# Design review: a minibinder against an ASCH domain-containing protein

The target is an ASCH domain-containing protein from a Gemmataceae bacterium.

Target sequence: MARDSRTTVHALSIRQPWAALIVLGLKTVEVRRWATPRRGPLLIHAARLPDPRCEVWENLPPEAQPVARQYGGIIGIADLVDCLVYESPEEFAWDRPRHWNPPEWFKPPRLFGFQFANPSQLPFQPALGWMRIFRIDLEKKKMRGSRSKS

Starting binder sequence: QLSEEEELRRSADYYSSQGIEINKYKEPVFTPEQVSPSQLSFAARALEFHEDRKSGKASGKALAAQ

The two are predicted to dock like this:
């Protein structure tokens, strides 16, 4: 477990402006229709395609605006510390300060909230994304059974 | 609209055709050879910065000073 924290890293693609809000710490919960047992550091990847809903952009805080213009790359890192479950519109609405979604966006039977802590904005790094969590191995595996050649 | 399951399946098929392994958590696993050197270096430094910042070993601007 401790070895994996230095030899692998995981990432999550998030559409703008939500990715900007996460790396700036303004939004601490990302809403998804799927759960994950993954915990620990995630690189935050700003998806190539933005959230198309115009109301999402209308009230974006000024400090988030330049960050929200970044697309198709990694813009930060944060710890995934919990996977919350919203099983009613009331539960979902109650947590709006953390997830920033209007209450009417709740979809039965449930939504999940990925809770982040320790966010940092990073310099932009172009990268491909994925619709779920993806993993990057940082080191080649040691091949104990193979022999050195040349 | 495609269901989430169908979208995931189509994406997984694409990555598999590119030789990218999908683990038991349905996560694409990129080896060091499957990402650019700059992307690999960035990911390694970002993780180190993040973990060191949480432990108090390095300043929060170590990566930005590059």
């Amino acid at each position: 477990m401790a070895r994996d924290s230095r030899t692998t890293v995981h990432a999550l693609s998030i559409r703008q402006p939500w990715a900007a809000l996460i790396v700036l710490g303004l939004k601490t919960v990302e809403v998804r229709r799927w759960a994950t047992p993954r915990r620990g550091p995630l690189l935050i990847h700003a998806a190539r395609l933005p959230d198309p809903r115009c109301e999402v952009w209308e009230n974006l805080p000024p400090e988030a605006q330049p960050v929200a213009r970044q697309y198709g790359g990694i813009i930060g890192i944060a710890d995934l510390v919990d996977c919350l479950v919203y099983e009613s519109p009331e539960e979902f609405a109650w947590d709006r300060p953390r997830h920033w979604n209007p209450p009417e966006w709740f979809k039965p039977p449930r939504l999940f909230g990925f809770q982040f802590a320790n966010p940092s904005q990073l310099p932009f790094q172009p990268a491909l994304g994925w619709m779920r969590i993806f993993r990057i191995d940082l080191e080649k595996k040691k091949m104990r059974g193979s022999r050195s050649k040349s | 609209q495609l269901s989430e399951e169908e979208e995931l399946r189509r994406s997984a098929d694409y990555y598999s055709s590119q030789g990218i392994e999908i683990n038991k958590y349905k996560e694409p696993v990129f080896t060091p050879e499957q990402v650019s050197p700059s992307q690999l270096s960035f990911a390694a430094r970002a993780l180190e910065f993040h973990e060191d910042r949480k432990s108090g070993k390095a300043s929060g601007k170590a990566l930005a000073a590059q």

Structures and outcomes alike are computed here: predicted interfaces, not measured affinities, decide how each design fares.

## 1. Y25M/P28L

Y25M/P28L is predicted to bind worse than the starting design, so the start remains the running best. In the start, the binder's loop residue Tyr25 packs on the target's Pro37, and Met25 finds no lasting partner. Binder Pro28 packs on target Trp130 and Phe134; Leu28 keeps Trp130 and the backbone pairing with Arg135 but loses Phe134. The lost apolar contacts probably contribute, though the pair cannot be separated.

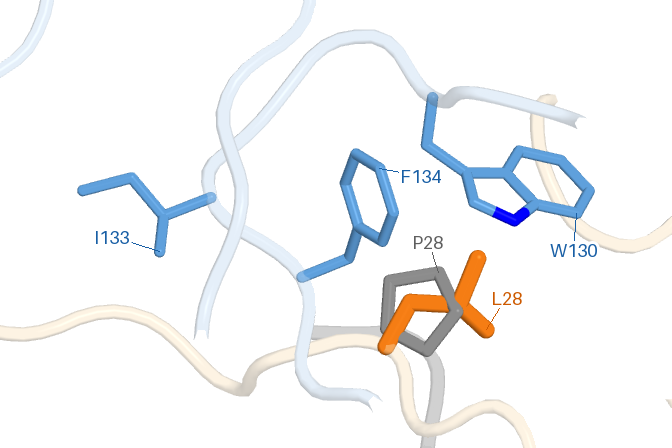
Close-up of P28L, with the old side chain in gray, the new one in orange and the target's Trp130, Ile133 and Phe134 in blue. Dashes in these pictures mark polar contacts in a single prediction; the description keeps to bonds found in a majority of the models.

## 2. K26L/P32E

For K26L/P32E the predicted effect is negative, and the start stays the running best. Both residues sit in the binder's loop. Lys26 only grazes target Trp130, and Leu26 makes no stable contact. Pro32 lies against target Asp137, Glu139 and Lys140, whereas Glu32 keeps only Lys140. A likely factor is that Glu32 brings negative charge toward Asp137 and Glu139. The binder's Ser11 and Tyr15 also lose contacts around Trp130 and Gly129.

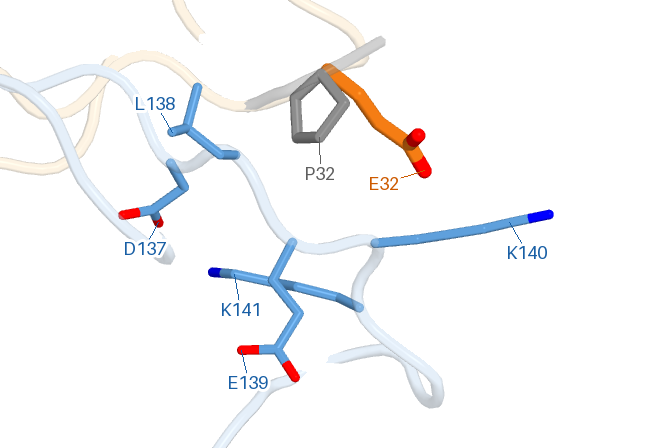
Close-up of P32E beside the target's Asp137, Leu138, Glu139, Lys140 and Lys141.

## 3. K24E

K24E is predicted to bind about as well as the start, which is kept. This loop residue of the binder has no steady target contact as lysine and none as glutamate. Even a full reversal of charge seems to matter little here, presumably because the side chain has no partner on the target.

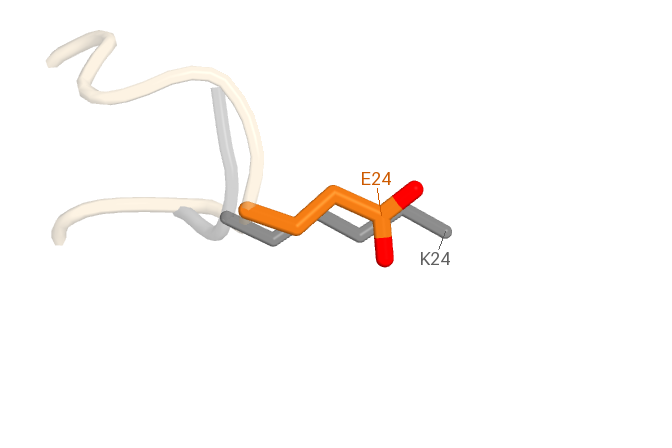
Close-up of K24E, where no target residue is close enough to be drawn.

## 4. P32V/F42Q

P32V/F42Q is computed to be strongly unfavorable, and the start remains the running best. Before the change, the binder's Phe42, on its second helix, fills an apolar patch made by target Ile74, Leu122 and Pro123, with Gln125 alongside. Pro32 covers Asp137, Glu139 and Lys140. The model places the variant too uncertainly for new contacts to be read. Polar glutamine is probably a poor replacement for an aromatic ring in that patch, but the share of each substitution is unknown.

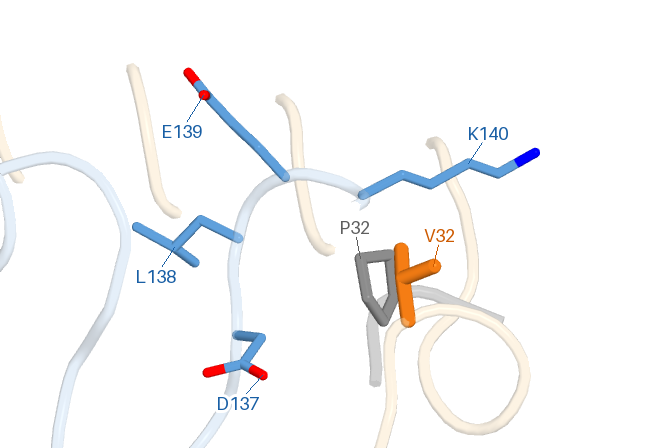
Close-up of P32V, laid onto the earlier design's pose, near the target's Asp137, Leu138, Glu139 and Lys140.

## 5. E7D/Y15A

E7D/Y15A leaves predicted binding roughly unchanged, so the start is still the running best. Both positions are on the binder's first helix. Glu7 packs on target Met131, and Asp7 does not reach a steady partner. Tyr15 packs on Trp130 and its side chain hydrogen-bonds to the backbone of Gly129; Ala15 merely grazes Ala35. Meanwhile the binder's Glu27 gains a hydrogen bond to His10 and a salt bridge with Arg135, which may offset the losses.

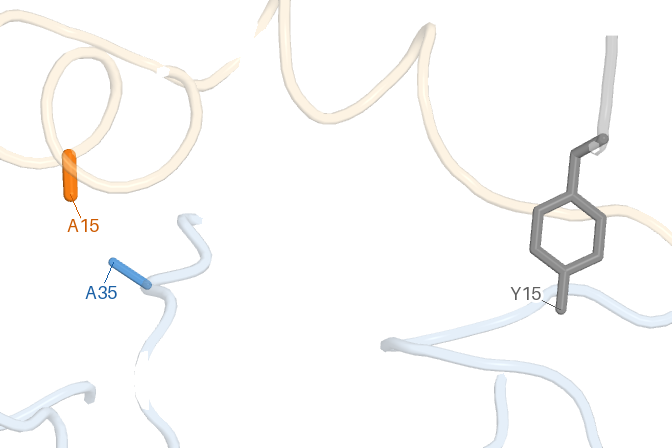
Close-up of Y15A, with the old binder laid onto the new pose, near the target's Ala35.

## 6. E33Q/F42P

E33Q/F42P is predicted to weaken binding, and the start is retained. In the binder's loop, Glu33 forms a salt bridge with target Lys140; uncharged Gln33 cannot, and only brushes it. On helix 2, Pro42 keeps contact with Gln125 but gives up Ile74, Leu122 and Pro123. Losing the charge pair and much of the apolar contact plausibly both count, and the trial does not rank them.

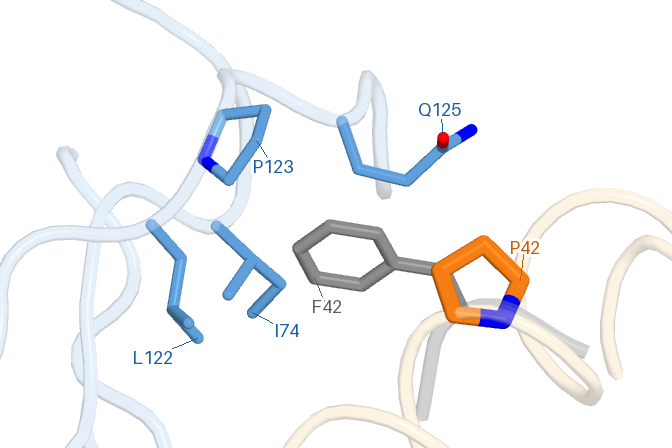
Close-up of F42P beside the target's Ile74, Leu122, Pro123 and Gln125.

## 7. S11A/Y15L

S11A/Y15L is predicted to bind better than the start and becomes the running best. On the binder's first helix, Ser11 packs on target Trp130, while Ala11 lightly touches Met131. Leu15 still packs on Trp130 but lacks the hydrogen bond that Tyr15 makes to the backbone of Gly129. A more apolar helix face may suit Trp130, enough to outweigh that bond. The two substitutions are not isolated from each other.

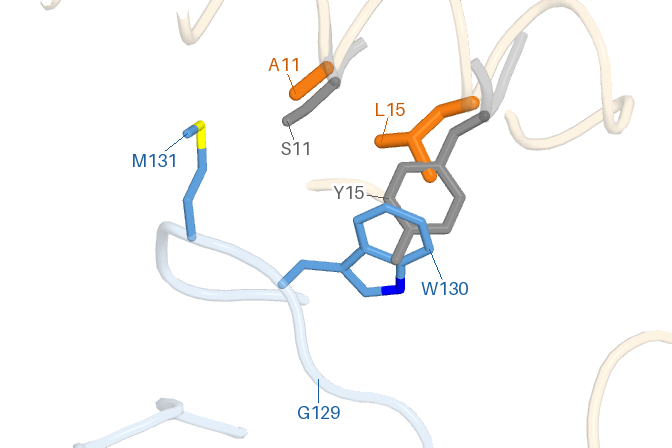
Close-up of S11A and Y15L beside the target's Gly129, Trp130 and Met131.

## 8. E4T/L63E

With E4T/L63E, predicted binding is about level with the running best, which still carries only S11A/Y15L. Binder Glu4, on helix 1, packs on target Arg33, and Thr4 does not. Leu63, in a binder loop, packs on Leu122 and Pro123, and Glu63 finds no steady partner. These contacts appear to add little to the prediction, unless one change masks the other.

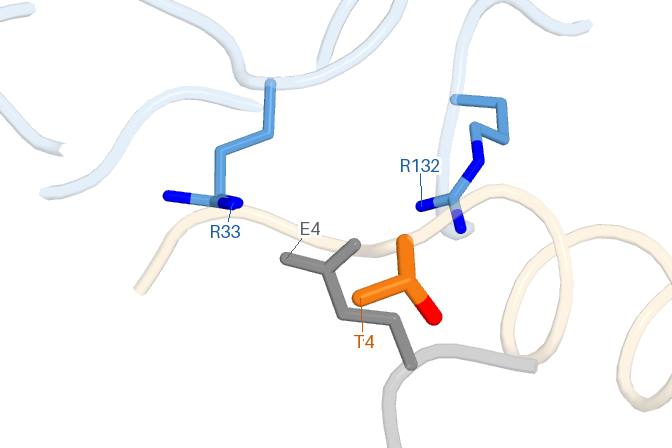
Close-up of E4T near the target's Arg33 and Arg132.

## 9. E27W/P28L

E27W/P28L is predicted to bind far worse, and the running best stands. In the binder's loop, Glu27 pairs with target Arg38 and packs on Ile133. Its neighbor Pro28 packs on Trp130 and Phe134 and pairs through its backbone with Arg135. The variant's placement is too uncertain to show what replaces these contacts. Tryptophan cannot supply the negative charge that Arg38 meets in Glu27, which may be part of the cause.

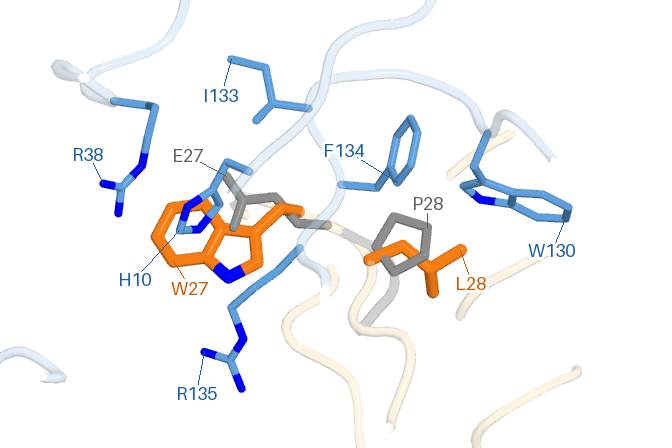
Close-up of E27W and P28L near the target's His10, Arg38, Trp130, Ile133, Phe134 and Arg135.

## 10. Q39L

Q39L is computed to be favorable and joins S11A/Y15L in the running best. At this helix 2 position of the binder, Gln39 packs on target Gln125 and Ala127. Leu39 keeps both and adds Ile136, while the binder's Leu8 and Ala12 gain packing on Trp130. As a lone substitution, it earns the credit itself: an apolar side chain probably suits Ala127 and Ile136 better than a polar amide.

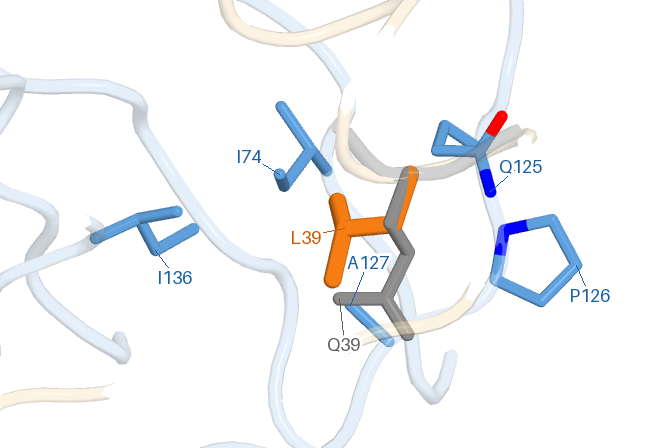
Close-up of Q39L beside the target's Ile74, Gln125, Pro126, Ala127 and Ile136.

## 11. Y25D/E27V

For Y25D/E27V the predicted effect is strongly negative, so the running best does not change. Binder Tyr25 packs on target Pro37, a contact Asp25 fails to keep. Glu27 gives up its salt bridge with Arg38 and its packing on Ile133, and Val27 packs on Phe134 instead. The binder's Glu33 also loses its salt bridge with Lys140. Fewer charge pairs with a basic surface likely hurt, though the effects of the two substitutions remain entangled.

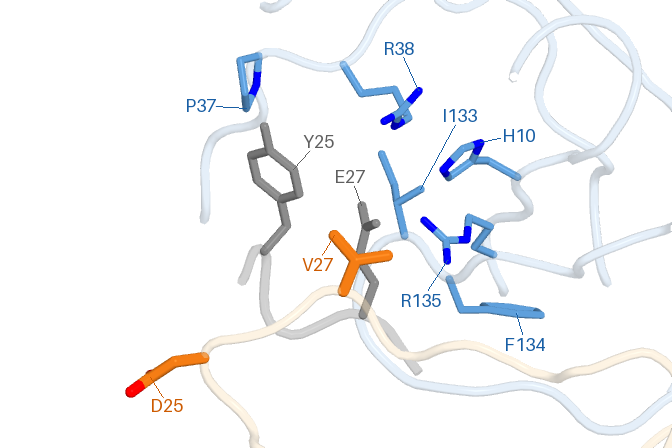
Close-up of Y25D and E27V near the target's His10, Pro37, Arg38, Ile133, Phe134 and Arg135.

## 12. Y25L

Y25L is predicted to bind worse than the running best and is not carried forward. Here position 25 changes alone. Leu25 loses the packing of Tyr25 on target Pro37, and the binder's Leu8 moves from Trp130, Met131 and Arg132 to Pro37 and Arg38. Leucine is apolar but not aromatic, so apolar character alone seems insufficient at this position.

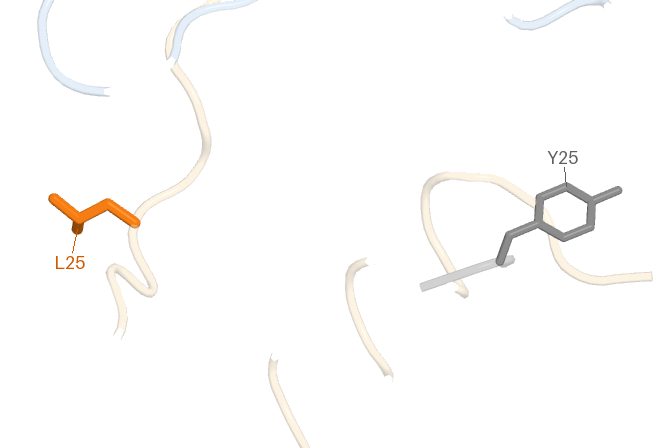
Close-up of Y25L, with the old binder laid onto the new pose and no target residue close enough to be drawn.

## 13. F49I

F49I makes no clear difference to predicted binding, and the running best is kept. Phe49, on the binder's second helix, packs on target Leu122; the smaller Ile49 does not hold that contact. The aromatic ring therefore appears to contribute little here.

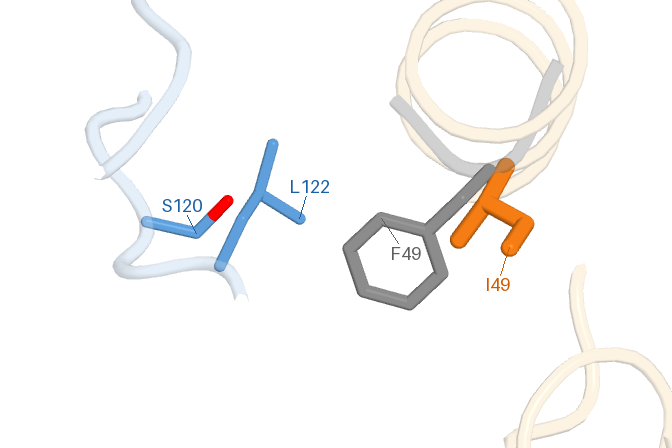
Close-up of F49I near the target's Ser120 and Leu122.

## 14. A58G

A58G is predicted to bind about the same as the running best, which stays in place. Neither Ala58 nor Gly58, in a binder loop, has a steady target contact, so a neutral result is unsurprising.

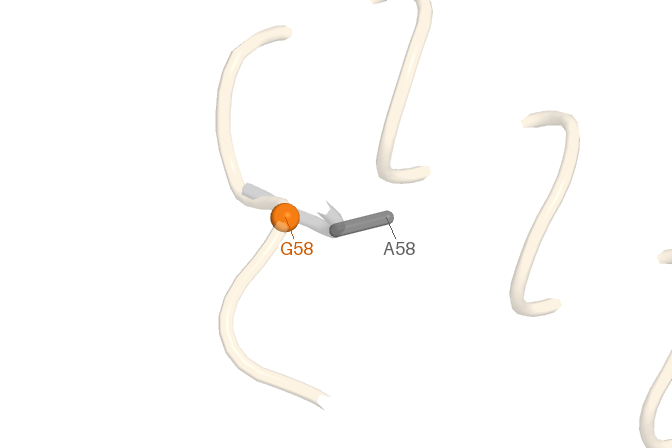
Close-up of A58G, where no target residue is close enough to be drawn.

## 15. V29I/F30W

V29I/F30W is predicted to strengthen binding and is added to S11A/Y15L and Q39L in the running best. Ile29 packs on target Arg135 just as Val29 does. Trp30 loses the packing of Phe30 on Phe134 but keeps the backbone pairing with Arg135 and Asp137. Nearby, the backbone of the binder's Lys26 gains a hydrogen bond to Trp130. The contacts do not clearly explain the gain, nor which substitution brings it.

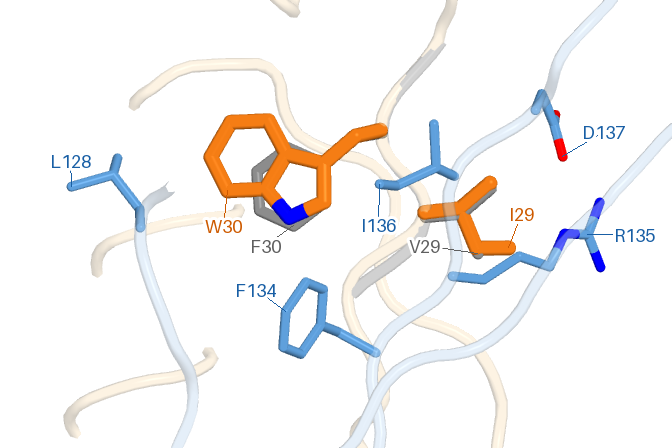
Close-up of V29I and F30W beside the target's Leu128, Phe134, Arg135, Ile136 and Asp137.

## 16. L15M/K54F

L15M/K54F is computed to be unfavorable, and the running best is unchanged. On helix 1 of the binder, Met15 still packs on target Trp130, although neighboring Ala12 loses it. On helix 2, Lys54 forms a salt bridge with Asp79 and packs on Asn118; Phe54 keeps only Asn118. The missing charge pair is a plausible cause, but L15M may contribute.

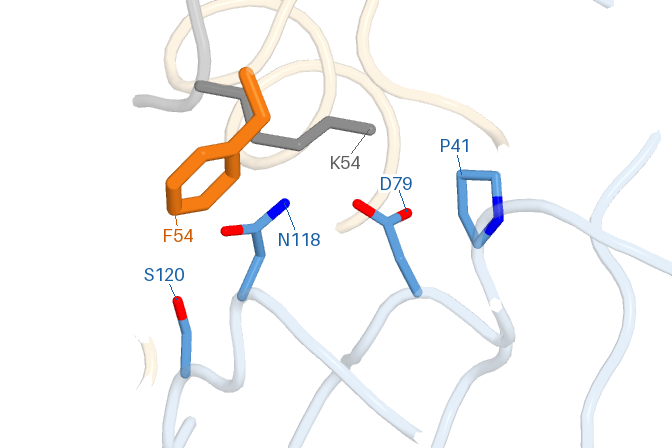
Close-up of K54F near the target's Pro41, Asp79, Asn118 and Ser120.

## 17. A44L/F49N

A44L/F49N is predicted to bind on a par with the running best, which is retained. Both residues lie on the binder's second helix. Leu44 packs on target Leu138, as Ala44 does, while Asn49 loses the contact of Phe49 with Leu122. As with F49I, losing Leu122 brings no clear penalty, though here A44L could hide a small one.

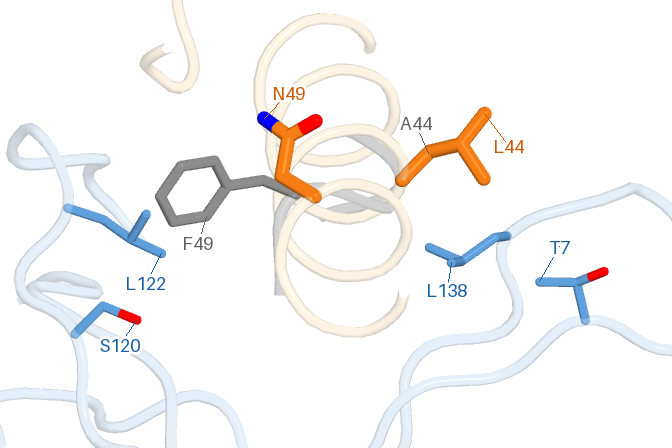
Close-up of A44L and F49N near the target's Thr7, Ser120, Leu122 and Leu138.

## 18. Y25F/P28E

Y25F/P28E is predicted to bind far worse, leaving the running best as it is. The modelled pose shifts. Phe25 does not keep the contact with target Pro37, and Glu28 loses Trp130, Phe134 and the backbone pairing with Arg135. The binder's Leu8 also leaves Trp130, Met131 and Arg132. A charged side chain probably fits poorly against Trp130 and Phe134; whether Y25F alone does harm is unresolved.

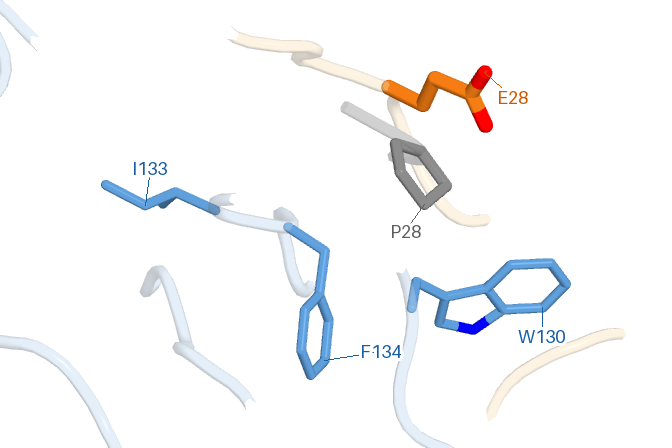
Close-up of P28E near the target's Trp130, Ile133 and Phe134.

## 19. N23L/E51K

N23L/E51K has a strongly negative predicted effect, and the running best holds. In the binder's loop, Asn23 grazes target Arg38 and Leu23 grazes Arg132. On helix 2, Glu51 packs on Arg6 despite lying close to the like-charged Asp79; Lys51 has no steady contact. The pose shifts, and Leu8 again leaves Trp130. Placing positive charge near Arg6 may contribute, but N23L is not ruled out.

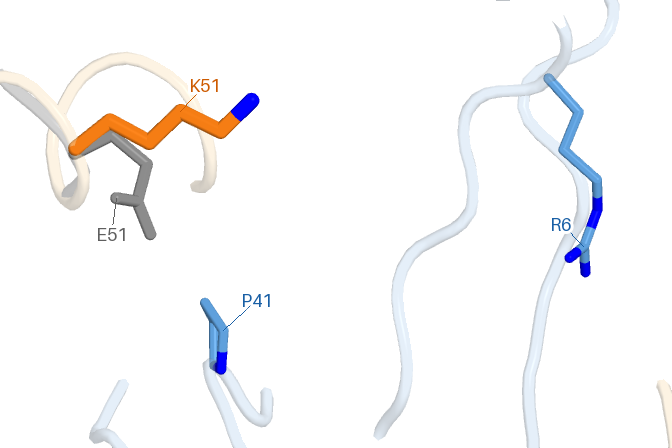
Close-up of E51K near the target's Arg6 and Pro41.

## The resulting design

The overall best is the design reached with V29I/F30W, which also carries S11A/Y15L and Q39L. It is predicted to bind far better than the start.

Final binder sequence: QLSEEEELRRAADYLSSQGIEINKYKEPIWTPEQVSPSLLSFAARALEFHEDRKSGKASGKALAAQ

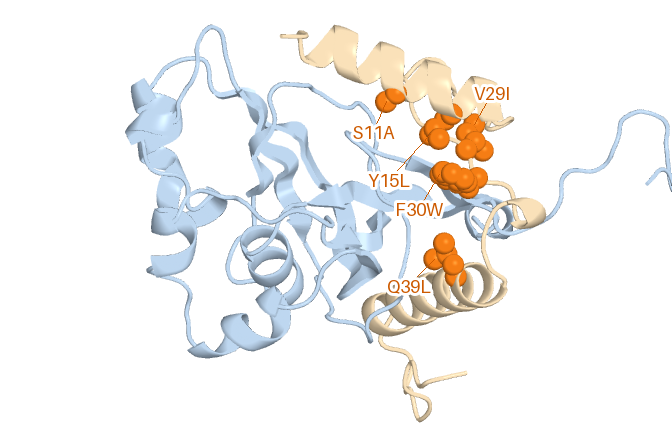
The whole final complex, with the target in pale blue, the binder in pale orange and the side chains that differ from the start as orange spheres.

## What this target favors in a binder

The predictions favor an apolar first helix against the target's Trp130: Leu8, Ala11, Ala12 and Leu15 line it in the final model. On helix 2, position 39 wants an apolar side chain, the clearest single gain. Phe42 is best kept aromatic over Ile74, Leu122 and Pro123, since both variants there fare worse, though always alongside another change.

In the loop, Tyr25 is worth keeping. Every replacement loses Pro37 and is predicted to bind worse, and Y25L shows this alone. Pro28 and Pro32 also look best left as they are, with the caution that neither is tested by itself. Ile29 and Trp30 help as a pair.

Charge should answer charge: acidic Glu27 and Glu33 face Arg38 and Lys140, and basic Lys54 faces Asp79. Variants lacking these pairs fare worse, but always in combination. Glu51, beside Arg6, also seems better left acidic.

Positions 24, 49 and 58 look tolerant, and probably 4 and 63. The main things to avoid are charge against Trp130 and Phe134, polar groups in the Phe42 patch, and the loss of Tyr25.